# A minibinder against a bacterial AIG2-like protein

The surface covered by the binder mixed aromatic side chains with charged and polar ones, spread over the target's helices, strands and loops. The target was a bacterial gamma-glutamylcyclotransferase AIG2-like domain-containing protein, and the binder, a helical protein of 82 residues, met it mainly through its first and third helices. All structures and outcomes here were computed, so experiments might show different effects on binding.

Target sequence: MKQYYLAYGSNLNLRQMEWRCPTAKAVGTAVIKDYELLFKGSKTGAYLTIEPKVGAEVPVAVWSVEPADEQRLDVYEGYPAFYYKAELDLPVRYFSGKTVARTAFVYIMHEERPLGLPSGSYVRTCLEGYRNFGFDESILLTALDNSRRVANESG

Starting binder: QKINIELAKEIAEERVLLMAEDFGSEEKALEFFDKEYEENEEEIEKDPDFAFEYFRKMDEILDDYQEMSDEERKKFVEELKQ

Each trial was compared with the parent sequence, the best design up to that point, and mutations were carried forward only where stated. All mutations were in the binder.

## The third helix and the aromatic patch

Trial 1 combined A8L, D49S and F52V. A8 had grazed target V75, D49 had touched target F82 and paired with R113, and F52 had rested against target Y47, E77, F82 and Y83. Predicted affinity fell sharply. No reliable bound arrangement emerged, perhaps because an aromatic ring and a salt bridge were removed together.

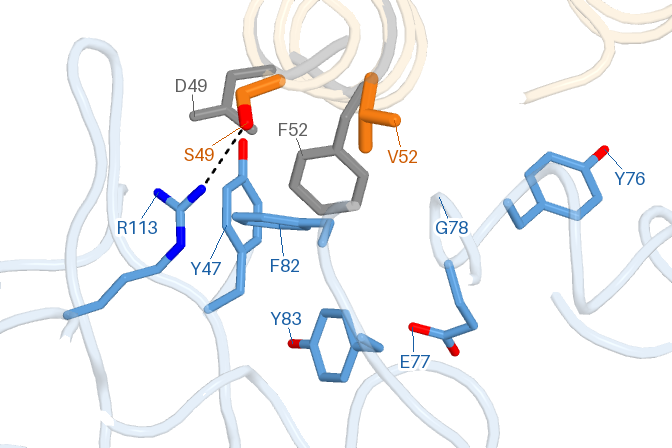
F52V and D49S near Y47, F82 and R113, with old side chains gray, new ones orange and target residues blue. Here and below, any dashes link polar atoms that lie close in one sampled model; the description keeps to bonds found in a majority of the models.

Trial 2 made F52Y alone, adding a hydroxyl to the ring in that patch. The predicted effect was negative. Tyrosine reached target G78 but left Y83, and binder R56 lost its salt bridge to target E77. The site probably had little room for the extra polar group.

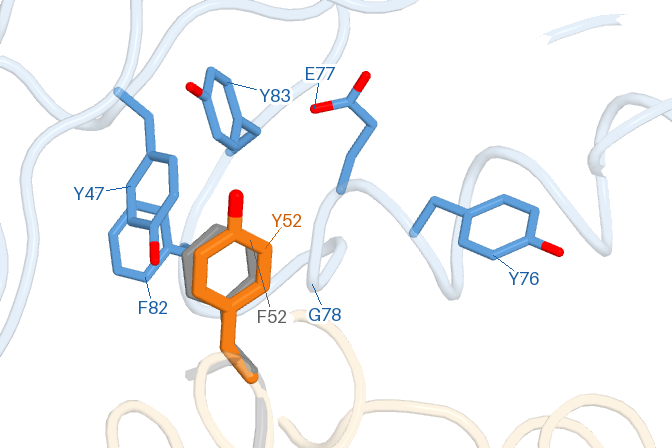
F52Y among target Y47, E77, F82 and Y83.

In trial 3, E53D shortened a side chain that had hydrogen-bonded to target S42, T44 and Y47. Predicted affinity fell. Aspartate kept the bonds to T44 and Y47 but lost S42 and the packing against Y47, suggesting that reach mattered as well as charge.

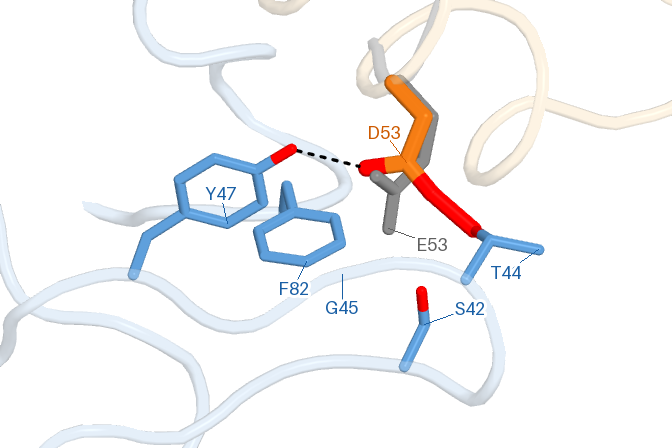
E53D beside target S42, T44 and Y47.

Trial 4 introduced A8M, I11W and R56W. A8 had brushed target V75, I11 had lain against R72 and V75, and R56 had touched Y47, hydrogen-bonded to Y76 and paired with E77. The predicted effect was strongly negative. The model found no dependable placement for the binder; added bulk and the loss of arginine's polar bonds were both plausible causes.

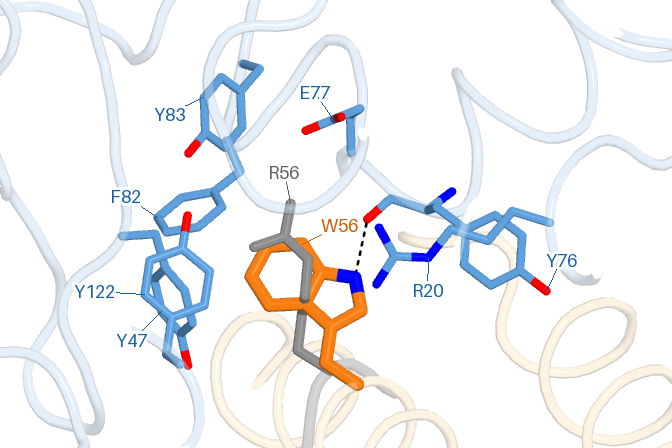
R56W near target Y47, Y76 and E77.

## Around target W19 and Y47

Trial 5 brought together R15H, L18M and Q66M. Binder R15 had leaned on target W19, L18 had no lasting contact, and Q66 had just reached the target's own R15. Predicted affinity rose, and this design became the parent sequence. H15 only skimmed W19 and M18 still had no steady partner, but M66 and binder L62 now lay against that tryptophan. Nonpolar cover for its ring may have helped, although no mutation could be credited separately.

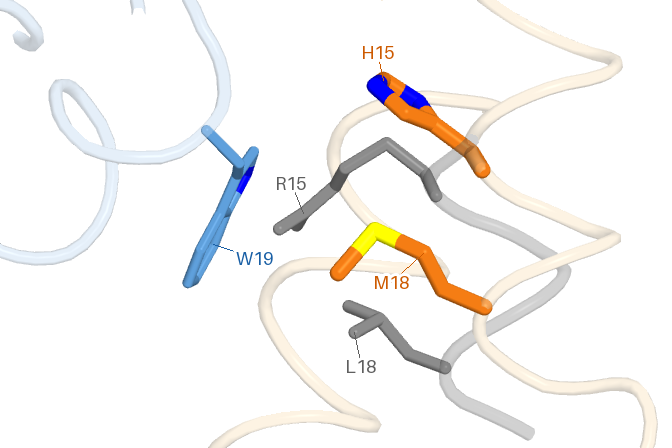
R15H and L18M near target W19.

Trial 6 tested R56K, where arginine had bonded to the backbone of target Y76 and paired with E77. A large fall in predicted affinity followed. Lysine made neither interaction, lying against target Y47 and close to the like-charged R20. Positive charge alone seemed insufficient without arginine's longer reach and branched hydrogen-bonding tip.

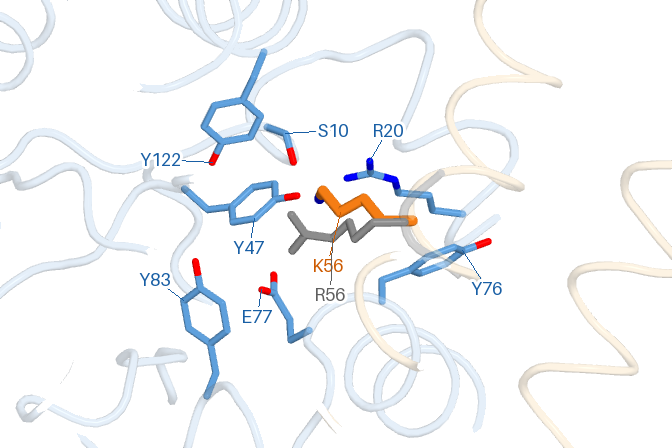
R56K among target R20, Y47, Y76 and E77.

With E53P, trial 7 replaced the glutamate bonded to target S42, T44 and Y47. The predicted effect was heavily negative. Proline merely touched T44. Its side chain could form none of those bonds, and it may also have distorted the helix.

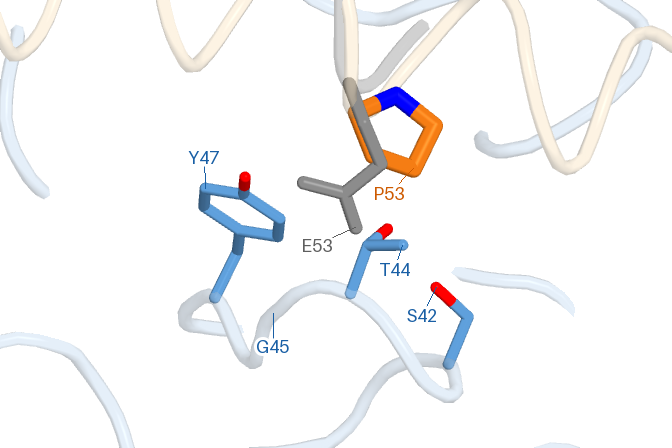
E53P beside target S42, T44 and Y47.

## The first helix and target R72

Trial 8 used E14R to reverse the charge of a residue paired with target R72. Predicted affinity dropped. The two arginines now sat close together, so attraction had probably become repulsion.

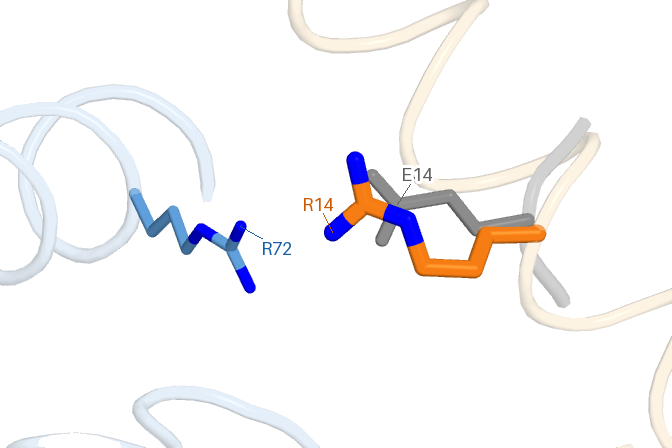
E14R and target R72.

In trial 9, L7R replaced a leucine nestled against target Q71 and V75. Predicted affinity was essentially unchanged, and leucine stayed. Arginine preserved both contacts and hydrogen-bonded to Q71, a gain possibly offset by its nearness to the positive target R72.

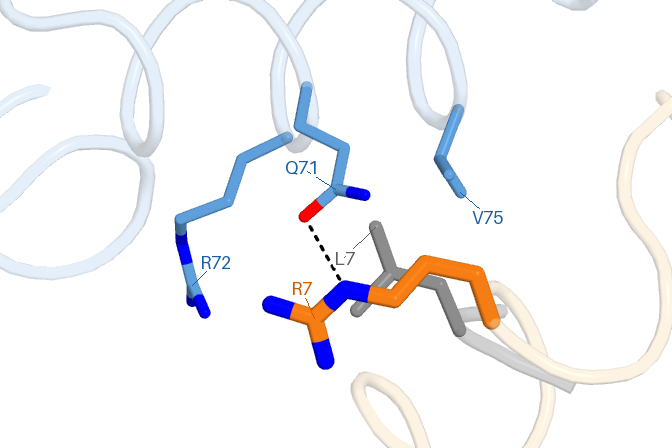
L7R beside target Q71, R72 and V75.

## Along the third helix toward target Q16

Trial 10 joined A8Q, E53A and D63N. A8 had lightly touched target V75, E53 had bonded to S42, T44 and Y47, and D63 had bonded to Q16 and paired with R20. The predicted effect was negative. Q8 gained a hydrogen bond to the backbone of target V75, and N63 traded its partners for target T125, while A53 only touched T44. The new bonds apparently did not make up for those lost.

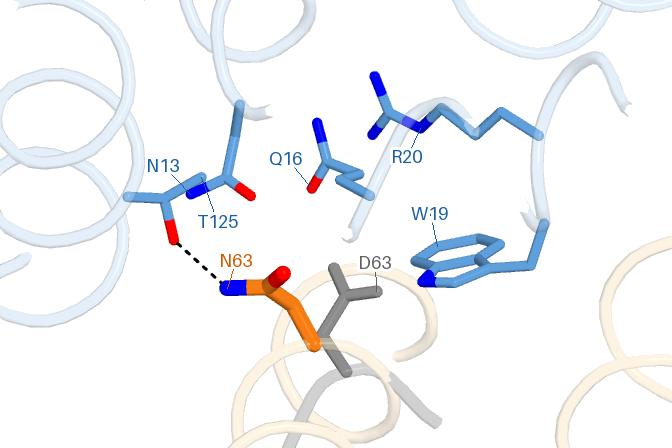
D63N near target Q16, R20 and T125.

Trial 11 comprised L7G, E53Q and L62I. L7 had contacted target Q71 and V75, E53 had held S42, T44 and Y47, and L62 had covered part of W19. Predicted affinity fell steeply. Glycine scarcely reached V75, isoleucine left W19, and glutamine retained a hydrogen bond only to Y47. The cost could have come from any of these sites.

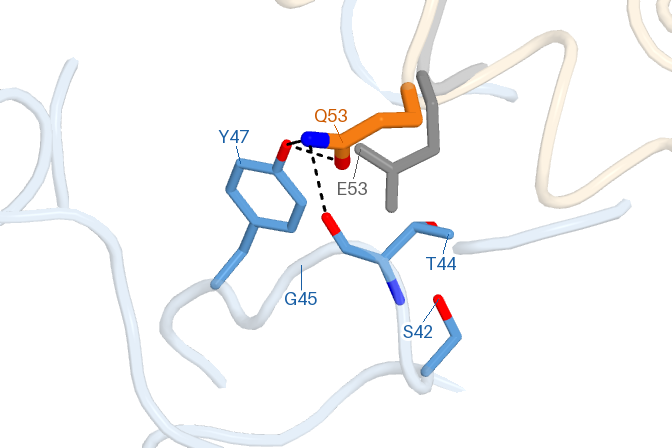
E53Q near target S42, T44, G45 and Y47.

Q1L, D63P and E67W made up trial 12. Q1 had grazed target P80, D63 had engaged Q16 and R20, and E67 had paired with target R15 while lying near the like-charged E128. The predicted effect was strongly negative. L1 settled against target P80 and P63 against Q16 and W19, but W67 hardly reached R15. Lost charge pairing and a proline within the helix were likely liabilities.

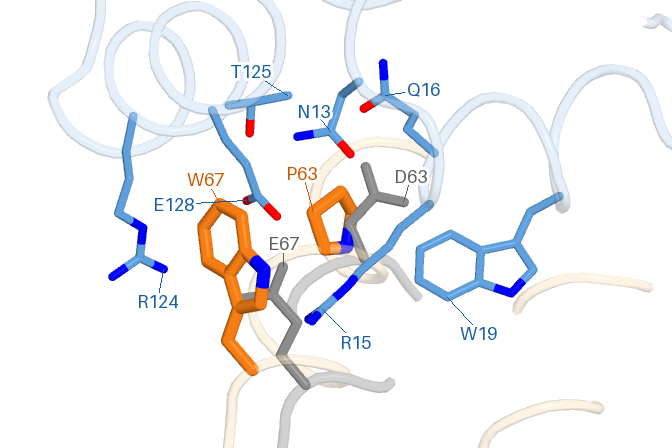
D63P and E67W near target R15, Q16, W19 and E128.

Trial 13 paired D63P with A8S and L62A, at positions that had touched target Q16 and R20, V75, and W19, respectively. Predicted affinity declined greatly. S8 remained marginal, A62 still met target W19, and P63 touched Q16 without bonding to it. Helix strain or thinner cover of the tryptophan might have been responsible.

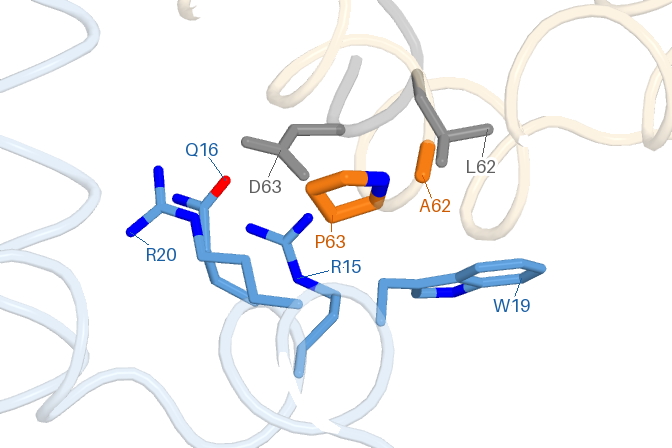
D63P and L62A beside target Q16, W19 and R20.

## Target Y76, E77 and their neighbors

Trial 14 carried F52H, R56K and K81L. F52 had filled the patch around target Y47, F82 and Y83, R56 had held Y76 and E77, and K81 had no regular contact. The predicted effect was severely negative. Histidine lost Y47 and Y83, lysine again approached target R20, and L81 found no partner. R56K had been costly alone and might have sufficed here.

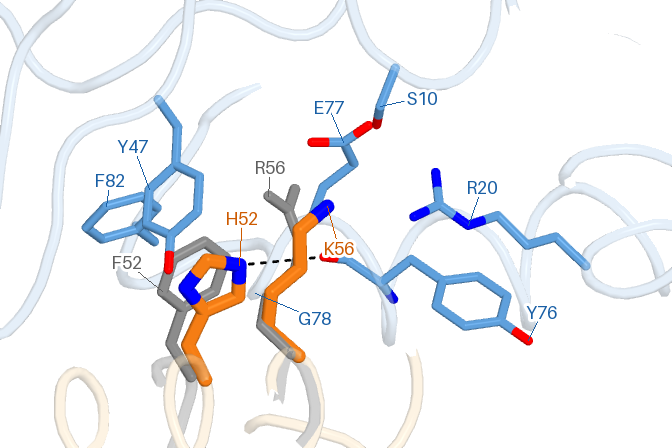
F52H and R56K among target R20, Y47, E77 and F82.

Trial 15 combined F52H and R56K, at those same sites, with D63S, replacing the partner of target Q16 and R20. Predicted affinity fell far below that of the parent sequence. H52 bonded to the backbone of target Y76, K56 lay against Y47 and Y76, and S63 bonded to Q16 and touched W19. The missing E77 salt bridge and Y83 contact may have outweighed these gains.

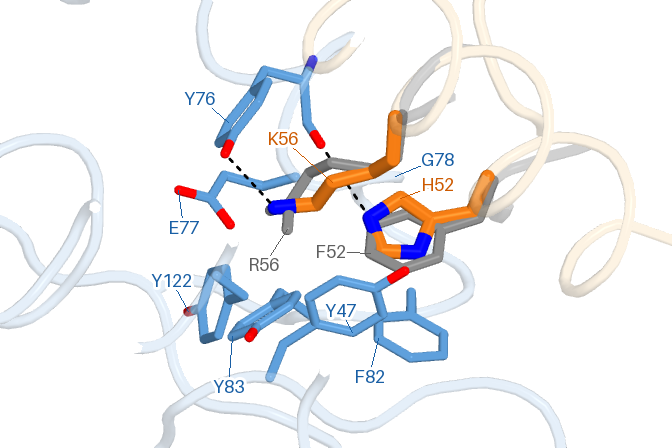
F52H and R56K near target Y47, Y76, E77 and Y83.

In trial 16, E53Q, R56F and M66I altered the partners of target S42, T44 and Y47, of Y76 and E77, and of W19, respectively. The predicted effect was large and negative. Q53 kept its bonds to S42 and T44, and I66 stayed on W19. F56 met target Y47 and Y122 but could not reproduce arginine's polar bonds, probably an important loss.

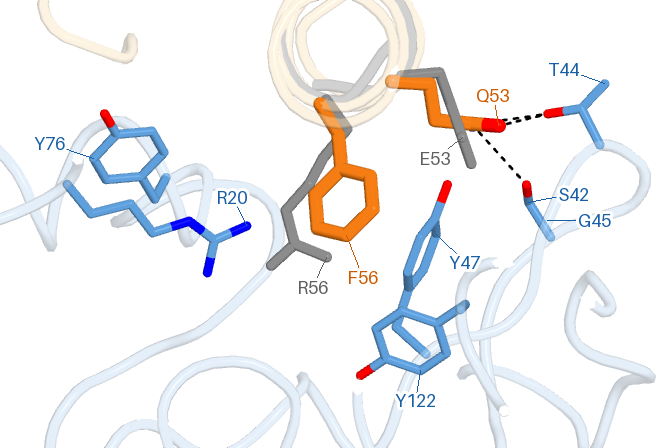
E53Q and R56F near target S42, T44, Y47 and Y122.

## Target W19 and the flanking contacts

Trial 17 made D63S alone, removing the aspartate that had bonded to target Q16 and paired with R20. The predicted effect was positive, and the mutation joined the parent sequence. Serine fitted against Q16 and W19, while binder E60 and D64 engaged target S121. A small, uncharged residue may have let the helix seat better, with its contribution in trial 15 masked by the accompanying mutations.

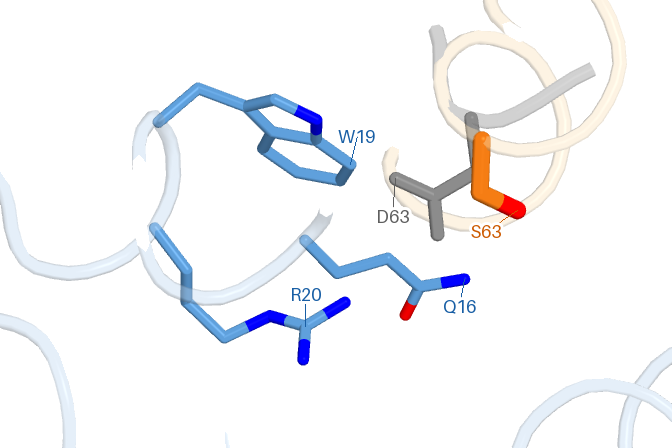
D63S beside target Q16, W19 and R20.

Trial 18 applied L7I, D49S and L62Y. L7 had rested on target Q71 and V75, D49 had touched F82 and paired with R113, and L62 had met W19. Predicted affinity fell a long way. I7 and Y62 kept their partners, but S49 offered only a hydrogen bond to R113, and binder E53 lost target Y47. A weaker hold near the aromatic patch was one possible explanation.

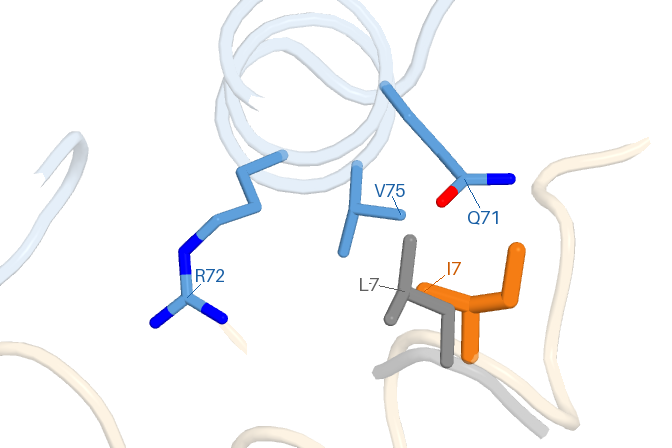
L7I beside target Q71, R72 and V75.

## The whole interface

The best design came from trial 17 and carried R15H, L18M, Q66M and D63S. Its predicted binding was far better than that of the starting binder, and its interface was modelled with confidence. In this model, binder H15, M18, L62 and S63 gathered around target W19, while M66 no longer made a steady contact.

Final binder: QKINIELAKEIAEEHVLMMAEDFGSEEKALEFFDKEYEENEEEIEKDPDFAFEYFRKMDEILSDYMEMSDEERKKFVEELKQ

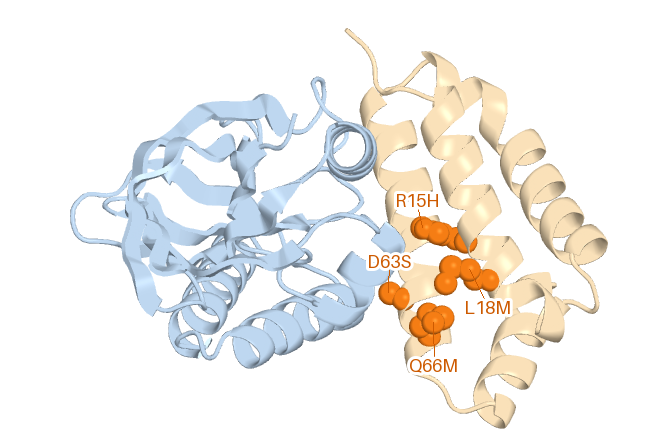
The final complex, with the target pale blue, the binder pale orange and side chains differing from the start as orange spheres.

The predictions favored a closely specified core on the binder's third helix: phenylalanine at 52 for the target's aromatic patch, glutamate at 53 to reach S42 and Y47, and arginine at 56 for the Y76 backbone and E77. They also favored an acid at 14 opposite target R72 and a small serine at 63 beside Q16 and W19. Position 7 accepted leucine or arginine against target Q71 and V75. Support for largely nonpolar cover around target W19, and for aspartate at 49 opposite R113, came only from combined mutations. The changes to avoid were a positive charge at 14, proline within the third helix, and even conservative replacements at 52, 53 and 56.